A binder to this LTXXQ motif family protein from Hyphomicrobiales faces a mixed chemical problem. The site is a helical surface of methionine, leucine and aromatic side chains, bordered by histidines, charged groups and glycine-rich loops, so nonpolar area must be covered without leaving polar groups unpartnered. Every structure and binding outcome here comes from computation rather than experiment.

Target sequence: MLDRIDGRLAFLKTELKITDEQTPSWDELAGVIRSMAESHNALMQGMLKEFEDGEFLKKPLPKRLAYQKTHLEARLEQVKAVSAAVEKLYAKLSDEQKQAADEIVLPMMGMGMGRSGGSGPRIMFR

Starting binder sequence: MFSDEFLKRRDEALKEIKKWIKYFKENGASPEKIKKGEAIYLIILNIPDEFYDMLEWFEDLVNE

The binder has 64 residues in three helices. Helix 2 lays A39, L42 and I43 around target F51, the following loop presents E50 to target H40, H71 and R75, and helix 3 sets W57 against target M44 and L48. Residues belong to the binder unless marked as the target's. Each candidate is made from, and compared with, the best design so far, called the reference.

## Candidate 1: serine in the loop

The first replacements are R9->H, K35->R, E50->S and Y52->F. R9 has no stable partner, K35 touches target E52, E50 bonds to target H40, H71 and R75, and Y52 lies on target M111 and G112. Computed binding goes down, and no reliable bound arrangement emerges. Loss of the E50 carboxylate is a plausible cause, though it is not isolated.

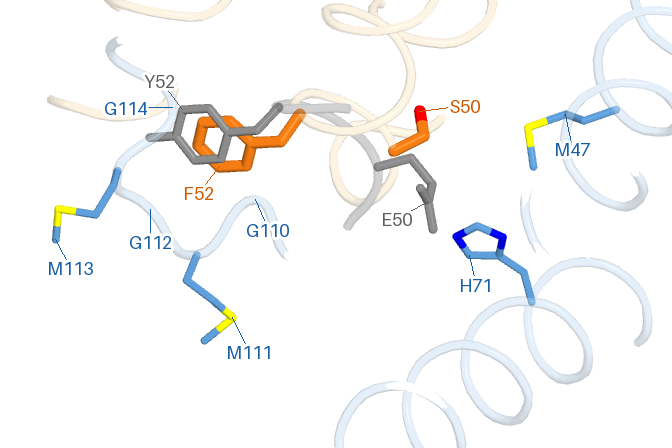
Y52->F and E50->S near target M47, H71 and M111, with old side chains gray, new ones orange and target residues blue. These views use one predicted model apiece and draw its polar contacts as dashes; the text goes by what most predictions agree on, which may be fewer bonds.

## Candidate 2: two glycines

I43->G, D49->A, F51->L and D60->G come together. I43 rests on target M47, L48 and F51, D49 grazes target L72 and G110, and D60 pairs with target R4; the binder's own F51 has no lasting contact. Computed binding goes down sharply. The binder cannot be placed with confidence, perhaps because glycine both removes side-chain contacts and destabilizes helices.

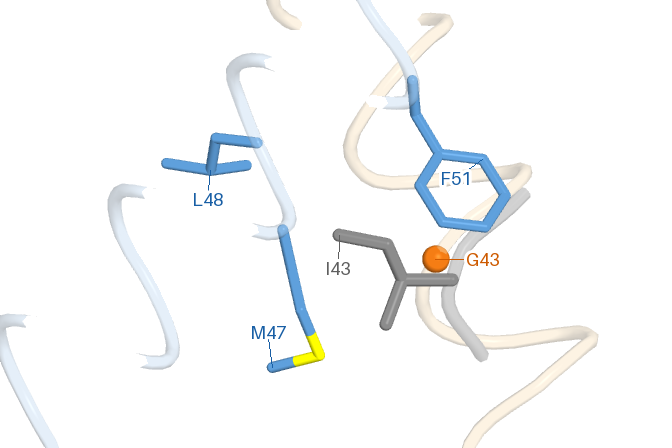
I43->G, overlaid on the reference pose, beside target M47, L48 and F51.

## Candidate 3: the end of helix 3

E59->P and D60->E alter residues that touch target I123 and pair with target R4, respectively. The result is a drop in computed binding, with no dependable model of the complex. Proline cannot donate a backbone hydrogen bond and may distort this end of the helix.

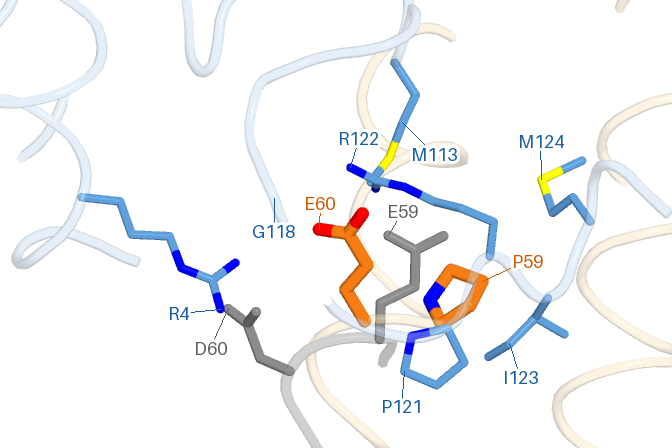
E59->P and D60->E, overlaid on the reference pose, near target R4 and I123.

## Candidate 4: larger residues for alanines

This candidate combines A13->M, A39->F, F51->H and Y52->F. Only A39, against target F51 and E52, and Y52, against target M111 and G112, make steady contacts beforehand. Computed binding goes down and the binder's placement becomes uncertain. A phenyl ring may not fit the space that the A39 methyl occupies.

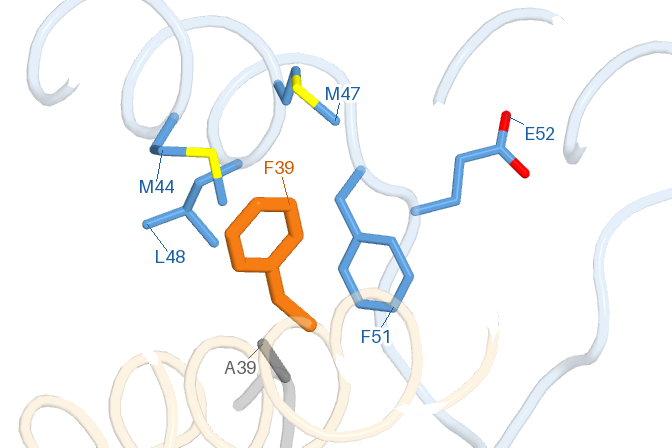
A39->F beside target L48, F51 and E52.

## Candidate 5: smaller side chains

I17->A shortens a residue that brushes target I123, while A39->G removes the methyl facing target F51 and E52. Again computed binding falls, leaving no trustworthy pose. Both replacements could loosen the binder's fold, so lost interface contact need not be the cause.

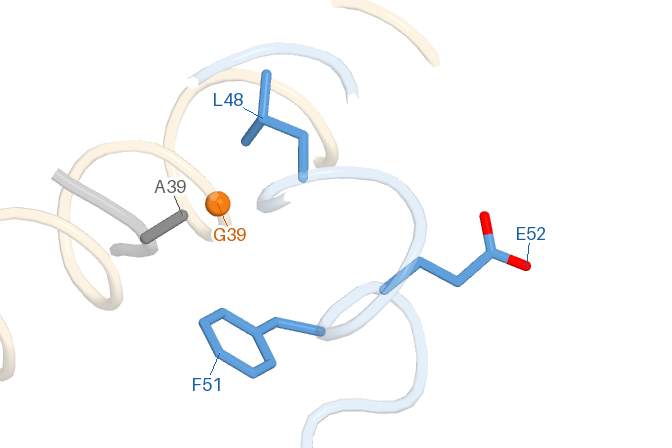
A39->G beside target L48, F51 and E52.

## Candidate 6: across helices 2 and 3

Here the replacements are N46->R, Y52->H, E56->Y and N63->I. N46 touches target F51, Y52 meets target M111 and G112, E56 contacts target M1 and pairs with target R8, and N63 has no regular partner. Computed binding goes down. No clear complex is available to explain this, although removing an acid near target arginines may contribute.

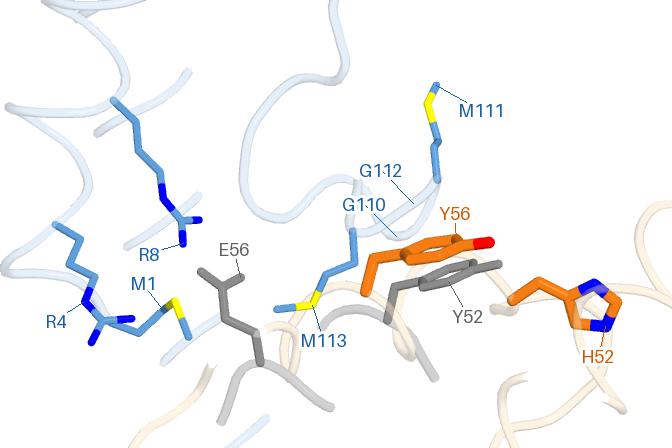
E56->Y and Y52->H, overlaid on the reference pose, near target R4, R8 and M111.

## Candidate 7: redistributing aromatic rings

K36->R, I47->F, Y52->D and W57->Y are made together. K36 lies on target L48, I47 on target F51, Y52 on target M111 and G112, and W57 across target M1, N41, M44, Q45 and L48. Computed binding goes up, and all four replacements enter the reference.

F47 reaches a pocket formed by target M47, F51, F56, Y67, Q68 and H71. R36 adds a salt bridge to target E52, D52 stays against target G112, and Y57 keeps the nonpolar contacts while hydrogen bonding to target N41 and Q45. Elsewhere, helix 1 gains contact with target F125, while the bridges from E56 to target R8 and from D60 to target R4 disappear. Filling an aromatic pocket with a ring is an attractive explanation, but its share cannot be separated.

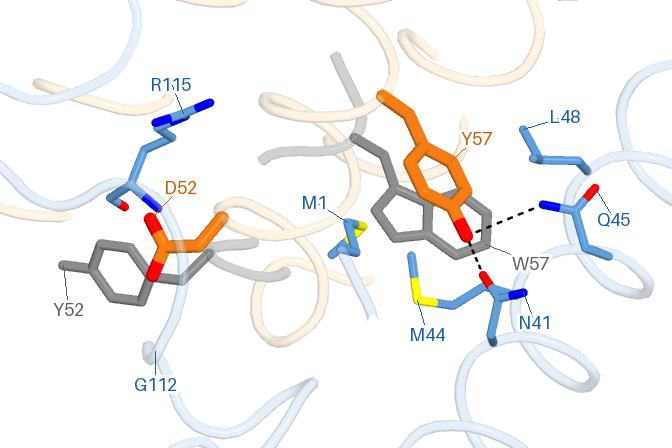
W57->Y and Y52->D with target N41, M44, Q45 and G112.

## Candidate 8: shifting bulk between helices

The next set is W20->M, I43->F, Y57->S and E59->R. W20 engages target I123 and F125, I43 and Y57 share target L48 among other contacts, and E59 pairs with target R115. Computed binding declines. F43 adds target M44 and M20 keeps target F125, but S57 has no steady contact and R59 loses the salt bridge. The losses probably outweigh the added packing.

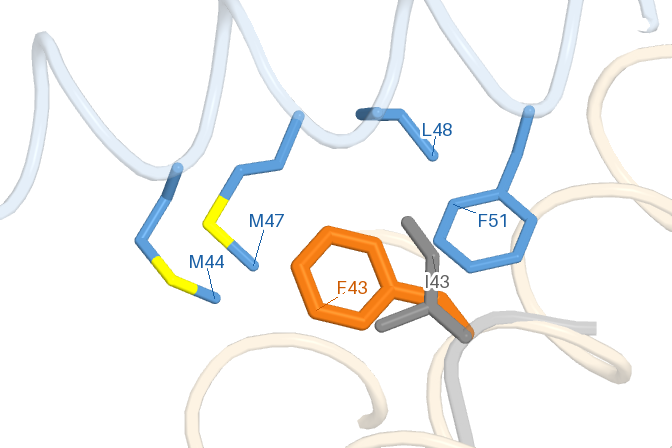
I43->F among target M44, M47, L48 and F51.

## Candidate 9: facing the target's loops

A13->S, I17->F, D52->E and F58->L affect the periphery. A13 has no stable partner, I17 grazes target I123, F58 rests on it, and D52 touches target G112. Computed binding goes down. Neither F17 nor L58 holds a contact, and E52 only brushes target G110 and G114. New contacts elsewhere with target M111 and M124 apparently fail to compensate, and D49 also loses a bridge to target R75.

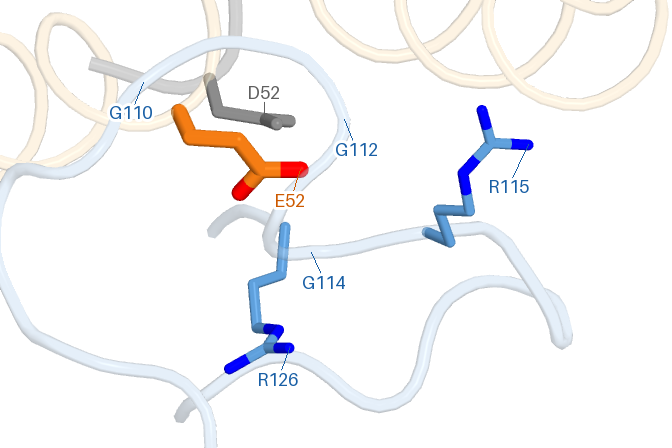
D52->E near target G110, G112 and G114.

## Candidate 10: revisiting earlier positions

R36->N, F47->I, E56->N and Y57->H replace, in order, the partner of target E52, the pocket ring, the partner of target R4, and the tyrosine bonded to target N41 and Q45. A steep fall in computed binding follows, with no credible pose. Since the starting design has a defined pose with I47, the damage is probably cumulative.

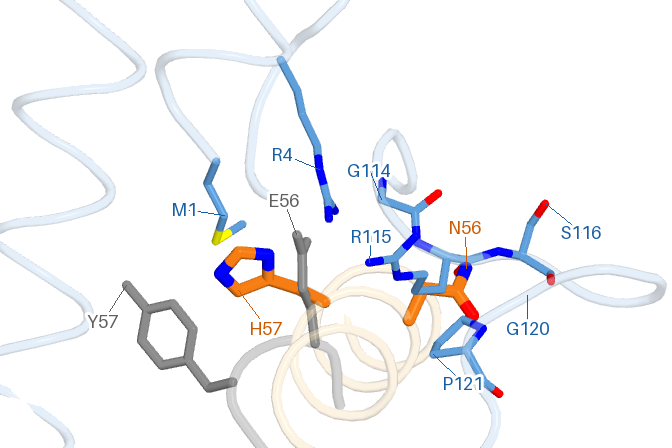
Y57->H and E56->N, overlaid on the reference pose, near target M1, R4 and R115.

## Candidate 11: lysine in the loop

A39->N, I40->V, E50->K and E59->D are combined. A39 meets target F51 and E52, I40 skims target L48, E50 bonds to target H40, H71 and R75, and E59 pairs with target R115. Computed binding goes down by a wide margin, and the complex is poorly defined. Lysine facing target R75 would turn attraction into repulsion, making it the likeliest contributor.

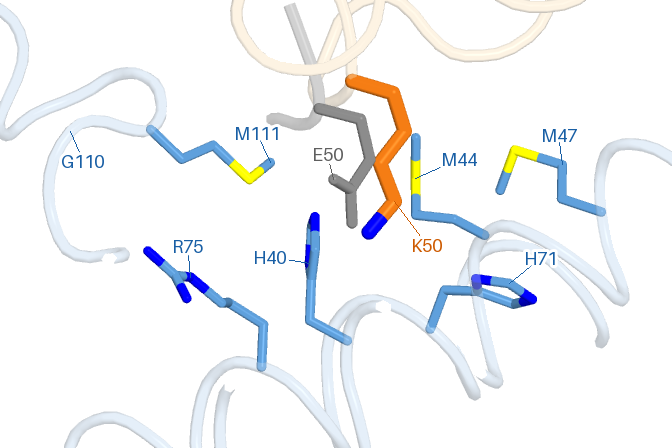
E50->K near target H40, H71 and R75.

## Candidate 12: the end of helix 2

D11->K changes a residue without a steady target contact, and N46->Y one that touches target F56 and makes a backbone hydrogen bond to target Q68. With this pair computed binding goes up, and both are carried forward. Y46 preserves those interactions and also reaches target L57, while K11 remains unpartnered. Broader nonpolar coverage by the ring is the probable reason, though an effect of charge is not excluded.

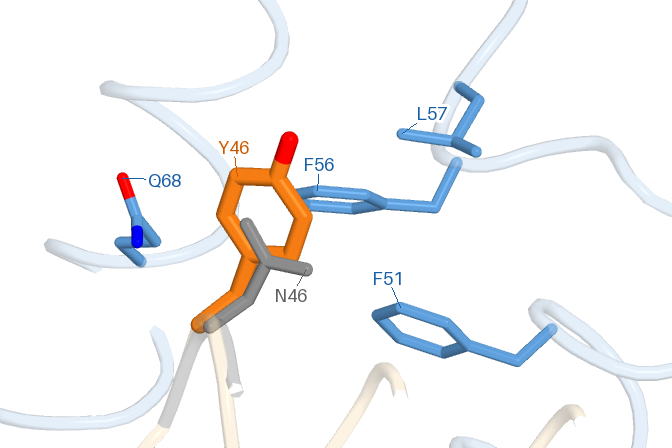
N46->Y with target F51, F56, L57 and Q68.

## Candidate 13: in and around the pocket

This candidate carries E5->A, L42->I, F47->Y and E50->A. E5 has no lasting contact, L42 touches target F51 and L57, F47 fills the pocket, and E50 bonds to target H40 and H71. Computed binding drops heavily. Y47 no longer reaches target M47, Y67 or H71, A50 lacks the hydrogen bonds, and I42 loses target L57. A hydroxyl may be unwelcome in the pocket, but the missing carboxylate could matter as much.

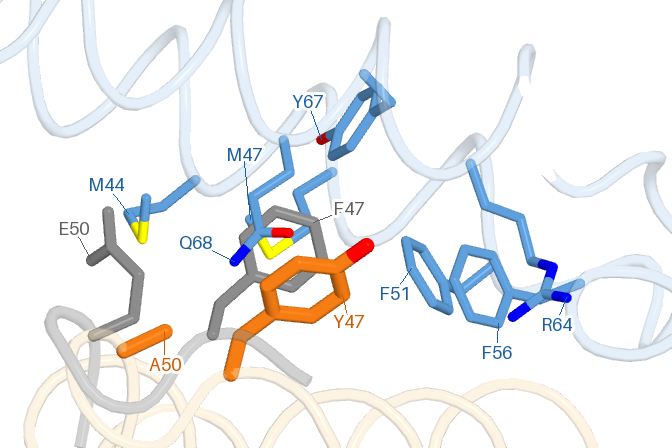
F47->Y and E50->A with target M47, F51, F56 and Q68.

## Candidate 14: the face of helix 1

E16->Q and W20->Y modify a residue resting on target M124 and another lightly touching target I123 and M124. Computed binding is essentially unchanged, so the reference stands. Q16 keeps its contact, and Y20 lies against target M124 and hydrogen bonds to its backbone. A bond to a possibly mobile loop may gain little over one to water.

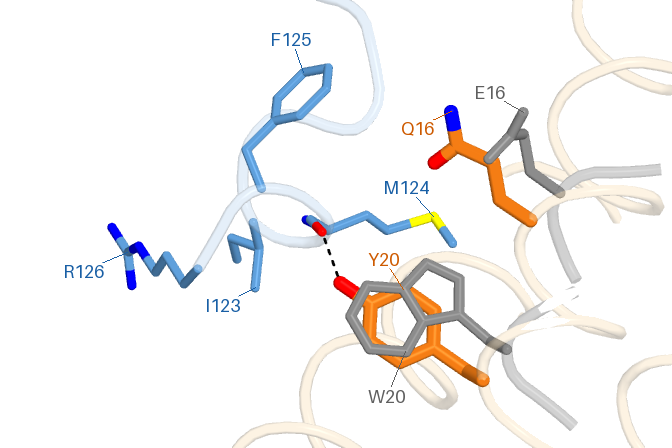
W20->Y and E16->Q beside target I123, M124 and F125.

## Candidate 15: two charged positions

K35->Y replaces a lysine that now only grazes target E52, and E56->K reverses the charge paired with target R4. Computed binding goes down. Y35 remains marginal, whereas K56 puts a positive charge close to target R4, which suggests an electrostatic penalty.

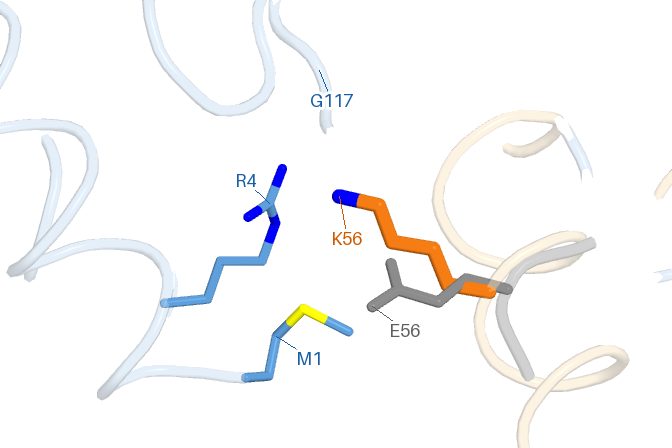
E56->K near target M1, R4 and G117.

## Candidate 16: relocating a phenylalanine

E12->F adds a ring where there is no stable contact, while F47->S takes one from the pocket. The fall in computed binding is large. F12 finds target F125, but S47 retains only a glancing contact with target M47, and neighbouring Y46 loses target F56. The emptied pocket most likely accounts for the result.

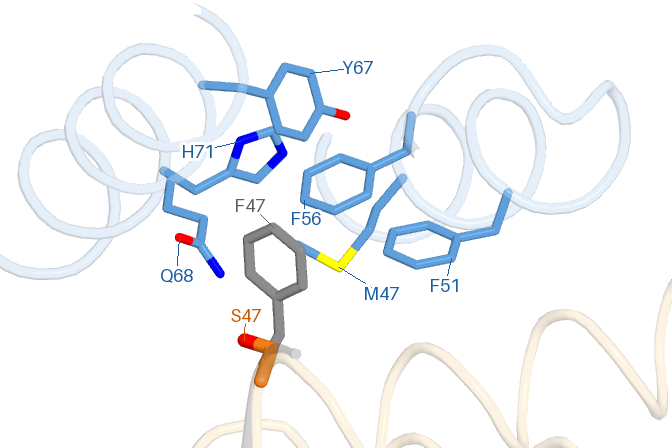
F47->S among target M47, F51, F56, Y67, Q68 and H71.

## Candidate 17: a less charged surface

A13->F, E16->V, R36->Y and E56->M come next. A13 is unpartnered, E16 touches target M124, and R36 and E56 form salt bridges to target E52 and R4, respectively. Computed binding moves down. F13 and V16 contact target M124 and Y36 keeps target L48, but both bridges vanish. Nonpolar contact seems a poor substitute for these charge pairs.

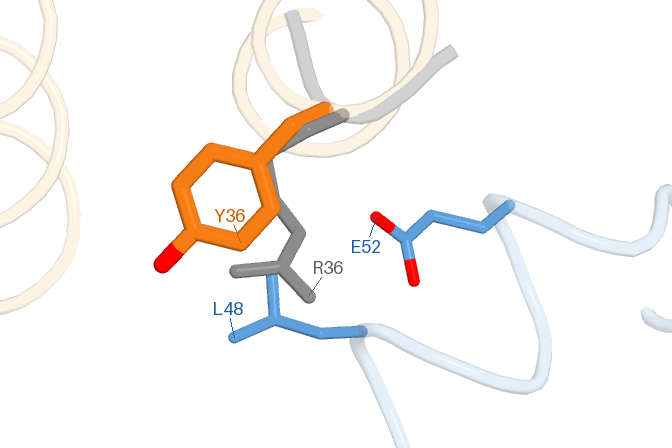
R36->Y beside target L48 and E52.

## Candidate 18: helix 1 and the start of helix 3

Of the residues changed by R9->K, E12->K, F51->L and D53->T, only D53 has steady contacts, with target M44 and the backbone of target G110. Computed binding goes up, and all four are kept.

The new side chains do little to explain this: K9 brushes target G112 and S119, T53 skims target H40 and M44, and K12 and L51 have no stable partner. Elsewhere, D60 regains target R4, Y46 meets target F51 and K35 settles on target E52, while R36, L42 and D49 each give up a contact. The benefit may therefore be indirect.

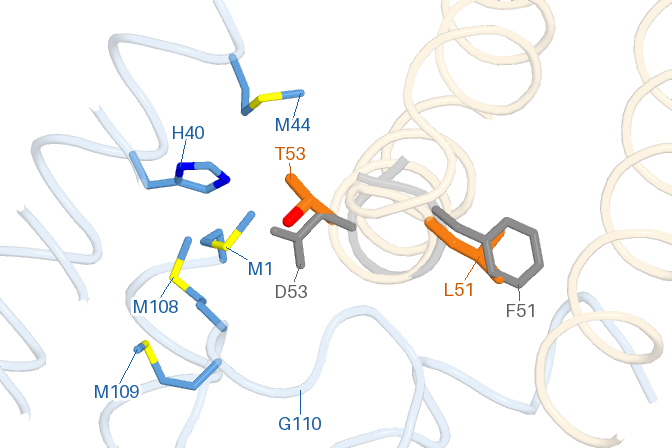
D53->T and F51->L near target H40, M44 and G110.

## What the target asks of a binder

Candidate 18 is the best design overall, with computed binding far above that of the start and a confidently predicted interface. It accumulates the replacements of candidates 7, 12 and 18.

Final binder sequence: MFSDEFLKKRKKALKEIKKWIKYFKENGASPEKIKRGEAIYLIILYFPDELDTMLEYFEDLVNE

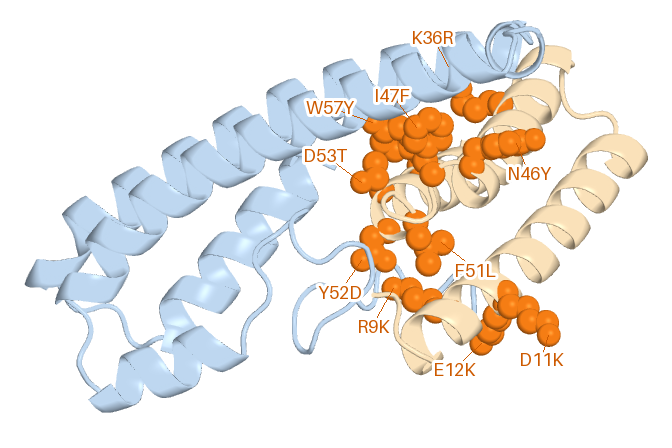
The final complex, with the target pale blue, the binder pale orange and side chains that differ from the start as orange spheres.

No replacement is tested alone, so preferences at single positions remain inferences. The predictions favor a nonpolar centre: phenylalanine at 47 in the pocket lined by target M47, F51, F56 and Y67, tyrosine at 46 over target F56 and L57, and a small A39 with aliphatic L42 and I43 around target F51. On helix 3, Y57 suits the mixed surface, covering target M1, M44 and L48 while hydrogen bonding to target N41.

Around that centre they favor complementary charge: glutamate at 50 for target H40, H71 and R75, acids at 56 and 60 for target R4, and arginine at 36 for target E52. Extra contacts from helix 1 to target M124 and F125 bring no consistent benefit. The predictions argue against a small or hydroxyl-bearing residue at 47, removing the ring at 57, enlarging A39, placing glycine or proline in the contacting helices, and neutralizing or reversing the acids at 50 and 56.